The starting design is a 73-residue minibinder that sits against an FHA domain-containing protein from Pseudomonas. The complexes described here are models, and every binding outcome is a prediction drawn from them rather than a measurement.

Target sequence: MTAIRKLLGGPIVALFLRPLRAIVARLALPSLLHGVRLDGETPDGRAIHIDLLRAELYHGIALGGEPGESGRVIVAGRAAAHPVTLRLKGRALYVRCEGSGKAASLNARRLQAYRHERVSHGDWLCLEGSVLRLTFY

Starting binder sequence: DTVIIDRANPDTLEFDGETYRVKKAQPPQDDGSFAVKAVNASDPTDAIVIPLDKMRAELSDDGKKVILRPLDQ

In silico complex, binder last:
């Protein structure tokens, strides 16, 4: 038992023992009815808790941009070289990186410059060392 | 889009051709989510979260590595 745990590694042991609940949770995802909650932390560990309403998301929200830009700007420790935008179109939420480089990722996938990527409930957005979980309500 | 973990050194992982150091892992939650936060060893402003509940895990042919791919691949 101890040798098997050592071979699998401490932080990743849960990968091989996934509970059946993970499958059920994926099947019953919340819809975006009212808004999106952002929960996370900055690189220095400060908590981030932000609610974004549907109307704000239809207008568009800049993350990591300079204050005074169009839409609501969320400061995550420092201004990003290239902000990302969250925008609701119809019933689907999208994220787009406003520049090239590895400024941001969604669920361990690098965001491609200027491409809209669909965002799902429970997704993780990482920007300039800050990590944010997006949940729909 | 592929994450590779060396079983002999599980506190690091490879993503996008670069080495990341695991900073935080949470156990599976009641909603089925569980994730690993990692930071690029060469760039502390480059952090990623690996959502294990959205990944498929395989062993490499020699059994020395764990390979994670998104479930939609």
């Amino acid at each position: 038992m101890t040798a098997i745990r050592k071979l699998l590694g401490g932080p990743i042991v849960a990968l091989f023992l996934r509970p059946l609940r993970a499958i059920v949770a994926r099947l019953a995802l919340p819809s975006l009815l009212h808004g999106v909650r952002l929960d996370g932390e900055t690189p220095d560990g400060r908590a981030i808790h932000i609610d974004l309403l549907r109307a704000e998301l239809y207008h568009g929200i800049a993350l990591g941009g300079e204050p005074g830009e169009s839409g609501r700007v969320i400061v995550a420790g420092r201004a990003a070289a290239h902000p990302v935008t969250l925008r609701l179109k119809g019933r689907a939420l999208y994220v787009r990186c406003e520049g090239s480089g590895k400024a941001a990722s969604l669920n361990a996938r690098r965001l491609q410059a200027y491409r809209h990527e669909r965002v799902s409930h429970g997704d993780w957005l990482c920007l300039e060392g800050s990590v944010l979980r997006l949940t729909f309500y | 889009d592929t994450v590779i973990i060396d079983r002999a050194n599980p506190d690091t992982l490879e993503f996008d051709g670069e080495t990341y150091r695991v900073k935080k892992a949470q156990p599976p939650q009641d909603d089925g989510s569980f994730a690993v936060k990692a930071v690029n060893a060469s760039d502390p402003t480059d952090a990623i979260v690996i959502p294990l509940d959205k990944m498929r895990a395989e062993l490499s042919d020699d059994g020395k590595k764990v390979i994670l791919r998104p479930l939609d691949q």

The binder's fifth strand runs along the target, with Val49 hydrogen bonding backbone to backbone with target Ala108 and resting on target Trp124, Cys126 and Val131. Around it, binder Asp16 and Asp46 form salt bridges with target Arg110, binder Lys37 with target Glu41, and binder Lys54 with target Asp123. Binder Phe34, Leu52 and Val66 meet a target helix at Leu15 and Phe16.

What happens when A35S and V49K are made in the binder's fourth and fifth strands?

Result: A large predicted loss, and the mutant has no reliable pose. Both original side chains lie against target Trp124. Polar replacements probably suit this hydrophobic surface poorly, though their effects cannot be separated.

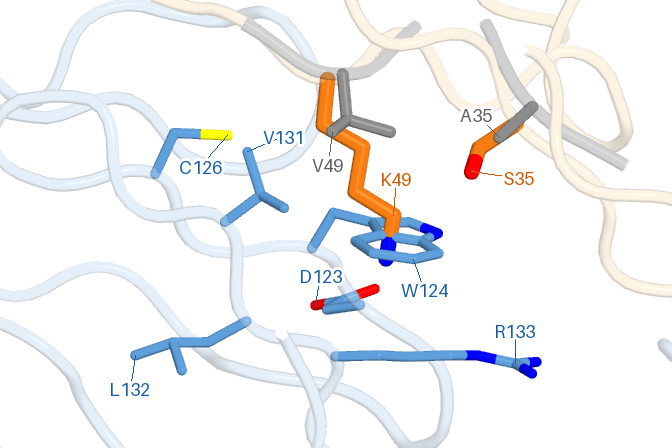
V49K and A35S overlaid on the earlier pose near target Trp124, Cys126 and Val131, with old side chains gray, new ones orange and target residues blue. Here and below, any dashes link polar atoms that lie close in one sampled model; some don't hold up in repeat predictions, and the text doesn't count them.

How does the binder respond to K24Q and P51F?

Result: Predicted affinity decreases sharply, and the binder cannot be placed with confidence. Its third-strand Lys24 only grazes target Glu41, while fifth-strand Pro51 rests on target Asn107. A phenyl ring may crowd that spot, but the lost charge could also matter.

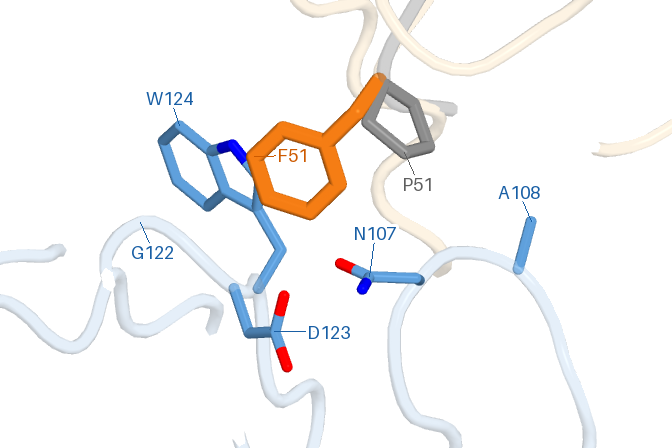
P51F overlaid on the earlier pose beside target Asn107, Ala108 and Trp124.

What does Q29L do in a binder loop?

Result: Predicted affinity increases, and this mutant becomes the running best. Gln29 has no lasting contact, whereas leucine lies against target Arg133, whose long side chain offers some nonpolar surface. Binder Gln26 also settles on target Trp124. The added packing seems to outweigh the loss of the salt bridge between binder Asp31 and Arg133.

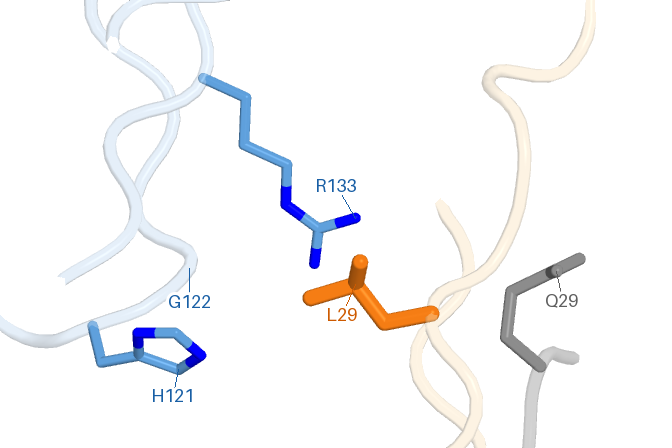
Q29L near target His121, Gly122 and Arg133, with the old binder overlaid on the new pose.

What comes of K37R in the fourth strand?

Result: A predicted loss. Like lysine, arginine pairs with target Glu41 and leans on target Val131. The pose moves, perhaps to fit the broader side chain, bringing binder Ile5 and Val36 onto target Ile12. These contacts do not explain the loss.

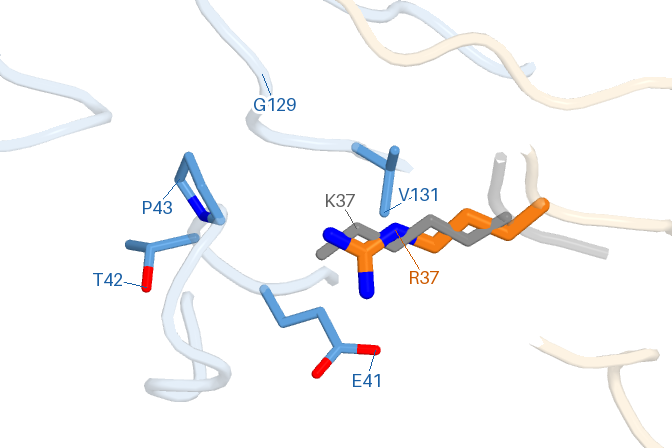
K37R beside target Glu41 and Val131.

What is the effect of the loop change K54E?

Result: Predicted affinity decreases steeply, with no dependable pose. Binder Lys54 forms a salt bridge with target Asp123, so glutamate likely turns an attraction into a repulsion.

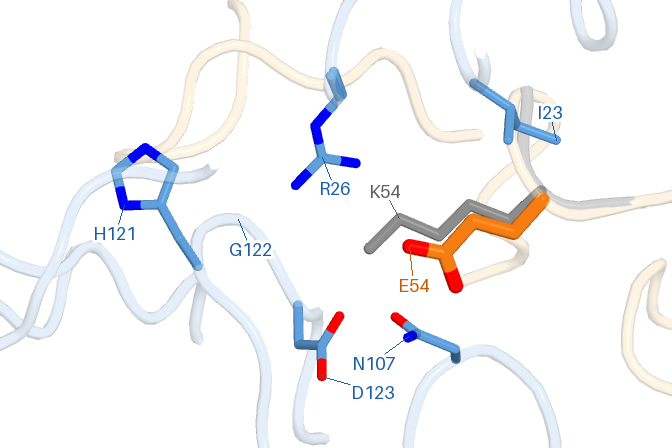
K54E overlaid on the earlier pose near target Asn107 and Asp123.

How do the loop changes R7L and P10E fare together?

Result: The predicted loss is large, and the model finds no convincing placement. Neither binder Arg7 nor Pro10 touches the target consistently, so contacts offer no explanation. The added negative charge or an altered loop shape might be responsible.

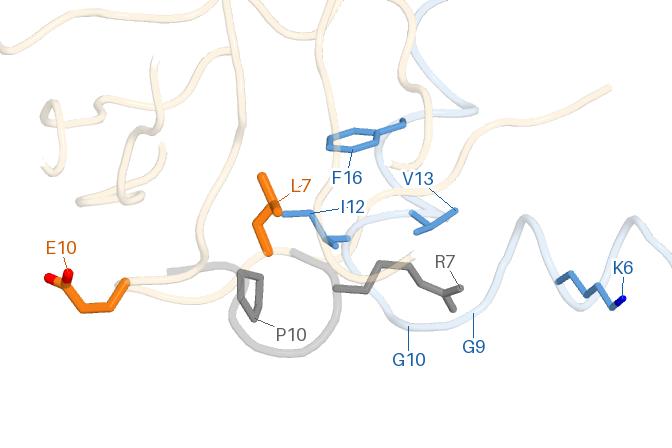
R7L and P10E overlaid on the earlier pose near target Ile12, Val13 and Phe16.

What follows from Q26P in a loop and M55R in the sixth strand?

Result: Predicted affinity stays about the same, so the running best is unchanged. Proline keeps glutamine's contact with target Trp124. Unlike Met55, arginine hydrogen bonds to the backbone of target Asn107 and Ala108. The pose shifts, however, parting binder Phe15 from target Arg110 and binder Lys24 from target Glu41, which may cancel any benefit.

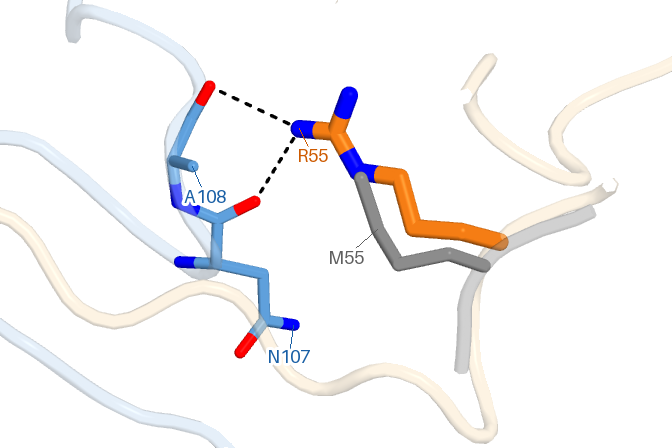
M55R beside target Asn107 and Ala108.

What happens with D1N at the binder's N-terminus and K24T in its third strand?

Result: Predicted affinity decreases. Asn1 still touches target Arg109 but lacks the hydrogen bond from Asp1 to the backbone of target Arg110. Lys24 pairs with target Glu41 in the running best, while short, neutral threonine makes no stable contact. Either lost interaction could be the cause.

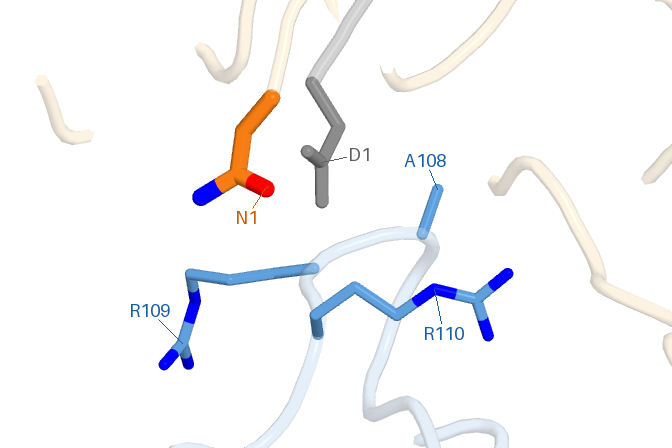
D1N near target Ala108, Arg109 and Arg110.

How does the binder take P28Q in a loop and V49L in the fifth strand?

Result: There is a large predicted loss, with the pose left uncertain. Binder Pro28 only brushes target Arg133, whereas Val49 sits on target Trp124, Cys126 and Val131. Leucine is hydrophobic too, but may be too long for this site. Replacing the rigid proline could also contribute.

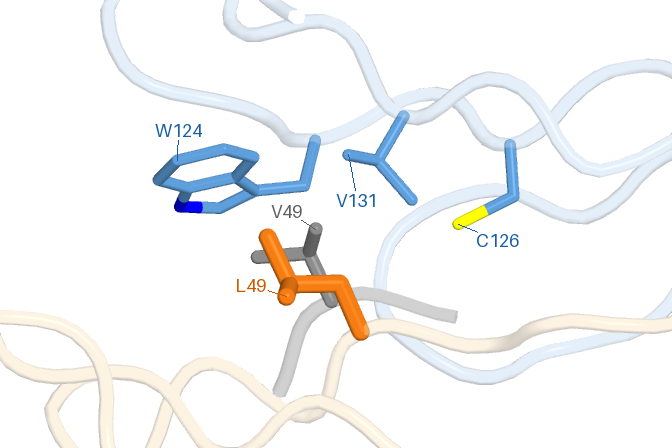
V49L against target Trp124, Cys126 and Val131.

What do D53E in a loop and L68F in the seventh strand do?

Result: Predicted affinity decreases greatly. Neither original residue has a persistent contact. Glu53 skims target Ala22, Ile23 and Arg26, and Phe68 meets target Phe16, while binder Glu18 loses its salt bridge with target Lys102. The new contacts bring no net benefit, and this mutant cannot show which change is costly.

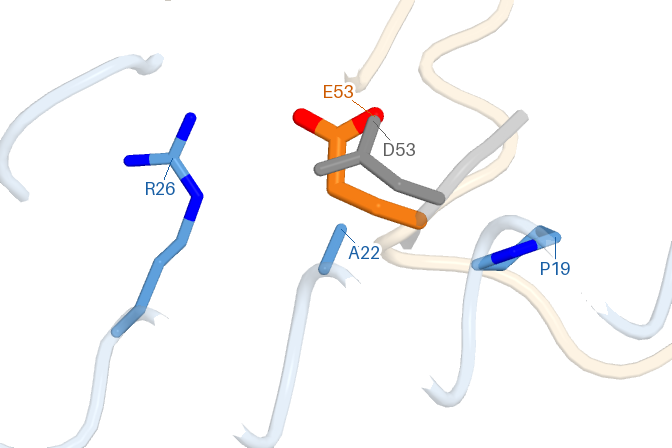
D53E near target Pro19, Ala22 and Arg26.

What is the outcome of R7G in a loop and N40Y in the fourth strand?

Result: A steep predicted loss, without a trustworthy pose. Binder Arg7 has no regular partner and Asn40 scarcely reaches target Lys102, so contacts explain little. Glycine may loosen the loop, or tyrosine may be too bulky.

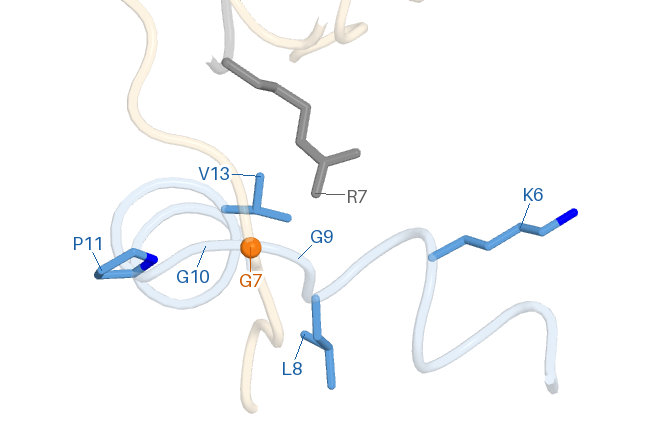
R7G overlaid on the earlier pose near target Gly9, Gly10 and Val13.

What does the loop change D16E do?

Result: Predicted affinity decreases by a wide margin. Glutamate keeps aspartate's salt bridge with target Arg110 and adds packing there, but the pose moves. Binder Phe15 leaves Arg110, and binder Lys37 loses its pairing with target Glu41. One extra methylene seems enough to disturb the fit elsewhere.

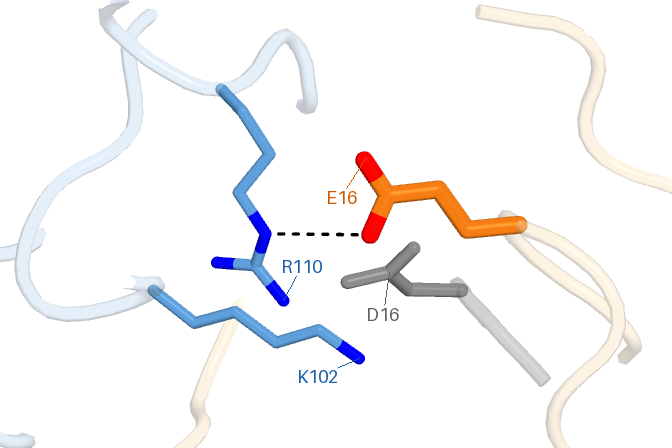
D16E beside target Lys102 and Arg110.

How does P70E in the seventh strand turn out?

Result: The predicted loss is large, and no pose can be trusted. Binder Pro70 rests on target Arg109. Although glutamate could in principle pair with arginine, the proline's compact shape or backbone constraint may matter more here.

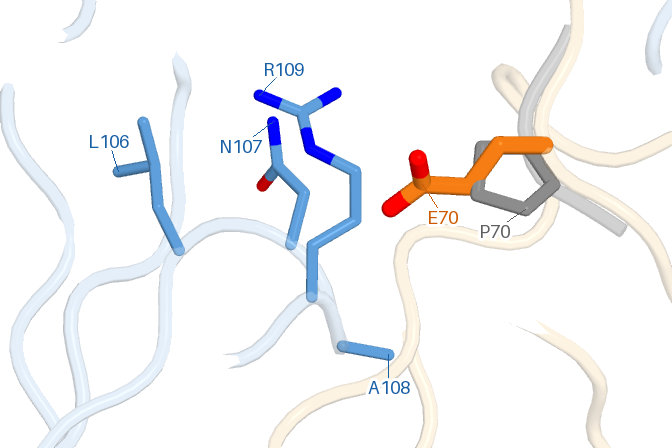
P70E overlaid on the earlier pose near target Ala108 and Arg109.

What does L68F do on its own?

Result: Predicted affinity decreases sharply, so this change could account for the earlier loss alongside D53E. Neither leucine nor phenylalanine holds a target contact here. The pose shifts, and binder Asp31 regains its salt bridge with target Arg133. Contacts do not explain the loss, though the larger ring may disturb the binder's own packing.

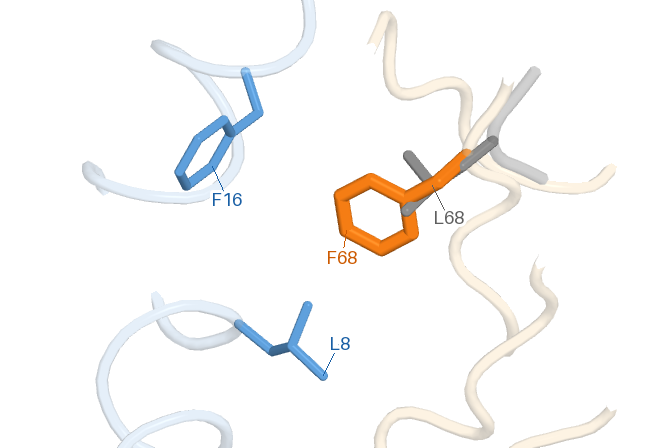
L68F near target Leu8 and Phe16.

What happens when the loop changes F34Y and L52A are combined?

Result: A predicted gain, and both changes join Q29L in the running best. Binder Phe34 and Leu52 touch the target in the starting design, but no longer do so steadily once Q29L is present. Now Tyr34 lies on target Leu15 and Ala52 on target Phe16. In the shifted pose, binder Val36 and Ile50 also reach Phe16 and binder Lys54 meets target Asn107, while binder Ser33 loses a hydrogen bond to target Arg133. The smaller alanine may let the hydrophobic helix come closer, but neither change is tested alone.

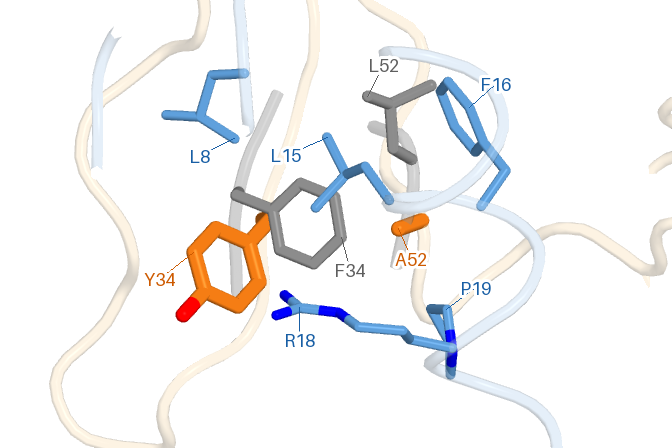
F34Y and L52A beside target Leu15 and Phe16.

How do the strand changes A35V and P70A fare?

Result: Predicted affinity decreases. Binder Val35 keeps alanine's contact with target Trp124, and Ala70, like proline, only grazes target Arg109. Binder Asp1 and Asp31 gain polar contacts, but binder Gln26 leaves Trp124 and binder Lys24 parts from target Glu41. Valine may crowd the tryptophan, although removing the proline could equally be the cause.

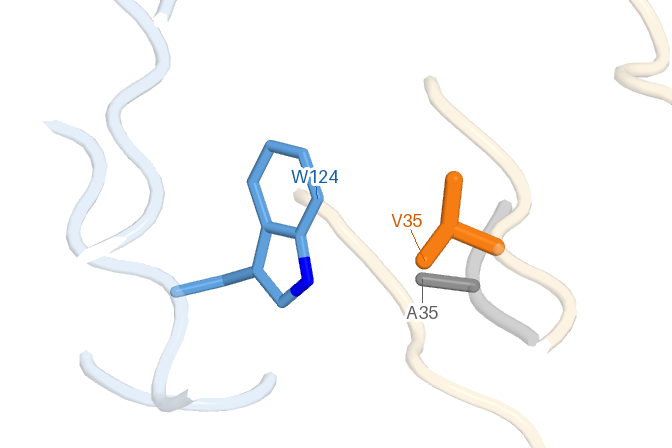
A35V against target Trp124.

What comes of F15D in the second strand and D31N in a loop?

Result: A large predicted loss. Binder Phe15 covers target Ala108 and Arg110, and binder Asp31 touches target Arg26; neither replacement keeps a lasting contact. The pose shifts, separating binder Gln26, Lys37 and Val66 from target Trp124, Glu41 and Val13, respectively. Aspartate seems a poor substitute for the ring even beside an arginine, though D31N may share the cost.

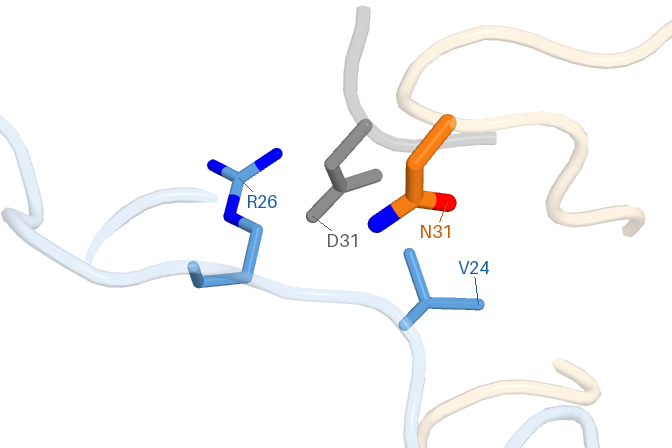
D31N near target Val24 and Arg26.

What does M55R do by itself?

Result: There is no clear change in predicted affinity, and the running best stands. Binder Met55 hardly touches target Asn107, while arginine hydrogen bonds to the backbone of target Ala108. Binder Asp1 gains a hydrogen bond to the backbone of target Arg110, but binder Lys54 loses its packing on target Asp123. As before, the gains and losses seem to balance.

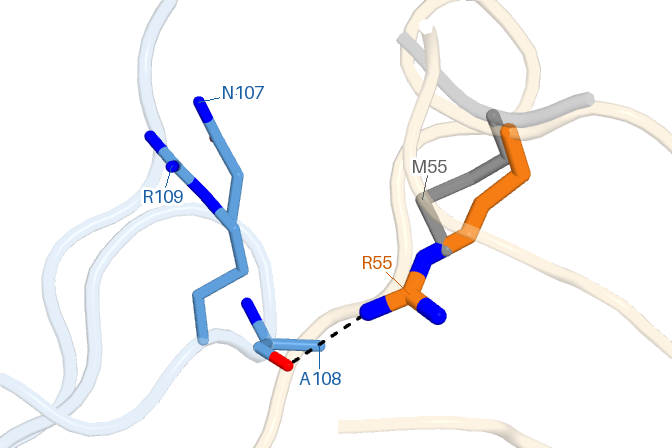
M55R near target Asn107, Ala108 and Arg109.

What is the effect of V49R in the fifth strand?

Result: Predicted affinity decreases steeply, leaving no credible pose. This mutant isolates position 49, where valine rests on target Trp124, Cys126 and Val131. Together with the mutants carrying lysine and leucine there, it suggests a snug hydrophobic site with little room for a longer side chain.

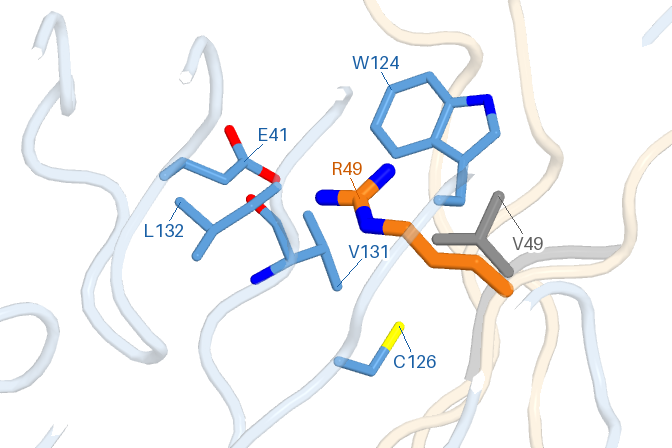
V49R overlaid on the earlier pose near target Trp124, Cys126 and Val131.

The best design overall carries Q29L, F34Y and L52A. It shows a large predicted gain over the start, and its interface is modeled with confidence.

Final binder sequence: DTVIIDRANPDTLEFDGETYRVKKAQPPLDDGSYAVKAVNASDPTDAIVIPADKMRAELSDDGKKVILRPLDQ

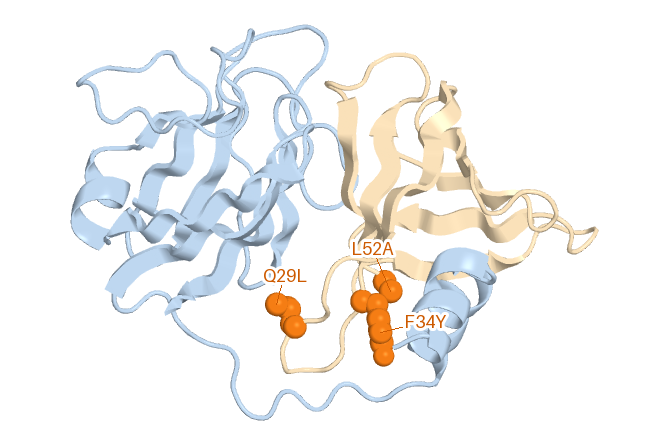
The final complex, with the target pale blue, the binder pale orange and the side chains changed by Q29L, F34Y and L52A as orange spheres.

For this target, the predictions favor a binder strand that hydrogen bonds to target Ala108 and sets a compact valine at position 49 on target Trp124, Cys126 and Val131, with small Ala35 and Pro51 nearby. They also favor nonpolar cover for the target helix at Leu15 and Phe16, supplied by binder Tyr34 and Ala52 together with Ile5, Val36, Ile50 and Leu68. Binder Leu29 adds packing on target Arg133.

Around this core, the predictions favor charges matched in both sign and length. Binder Asp16 and Asp46 face target Arg110, with the ring of binder Phe15 alongside. Binder Lys24 and Lys37 face target Glu41, and binder Lys54 faces target Asp123.

The clearest things to avoid in the binder are a long, charged side chain at position 49, glutamate at 54 or 70, phenylalanine at 68, and the seemingly mild swaps D16E and K37R. An extra contact, such as the hydrogen bond from binder Arg55, need not bring a predicted gain when others are lost in exchange.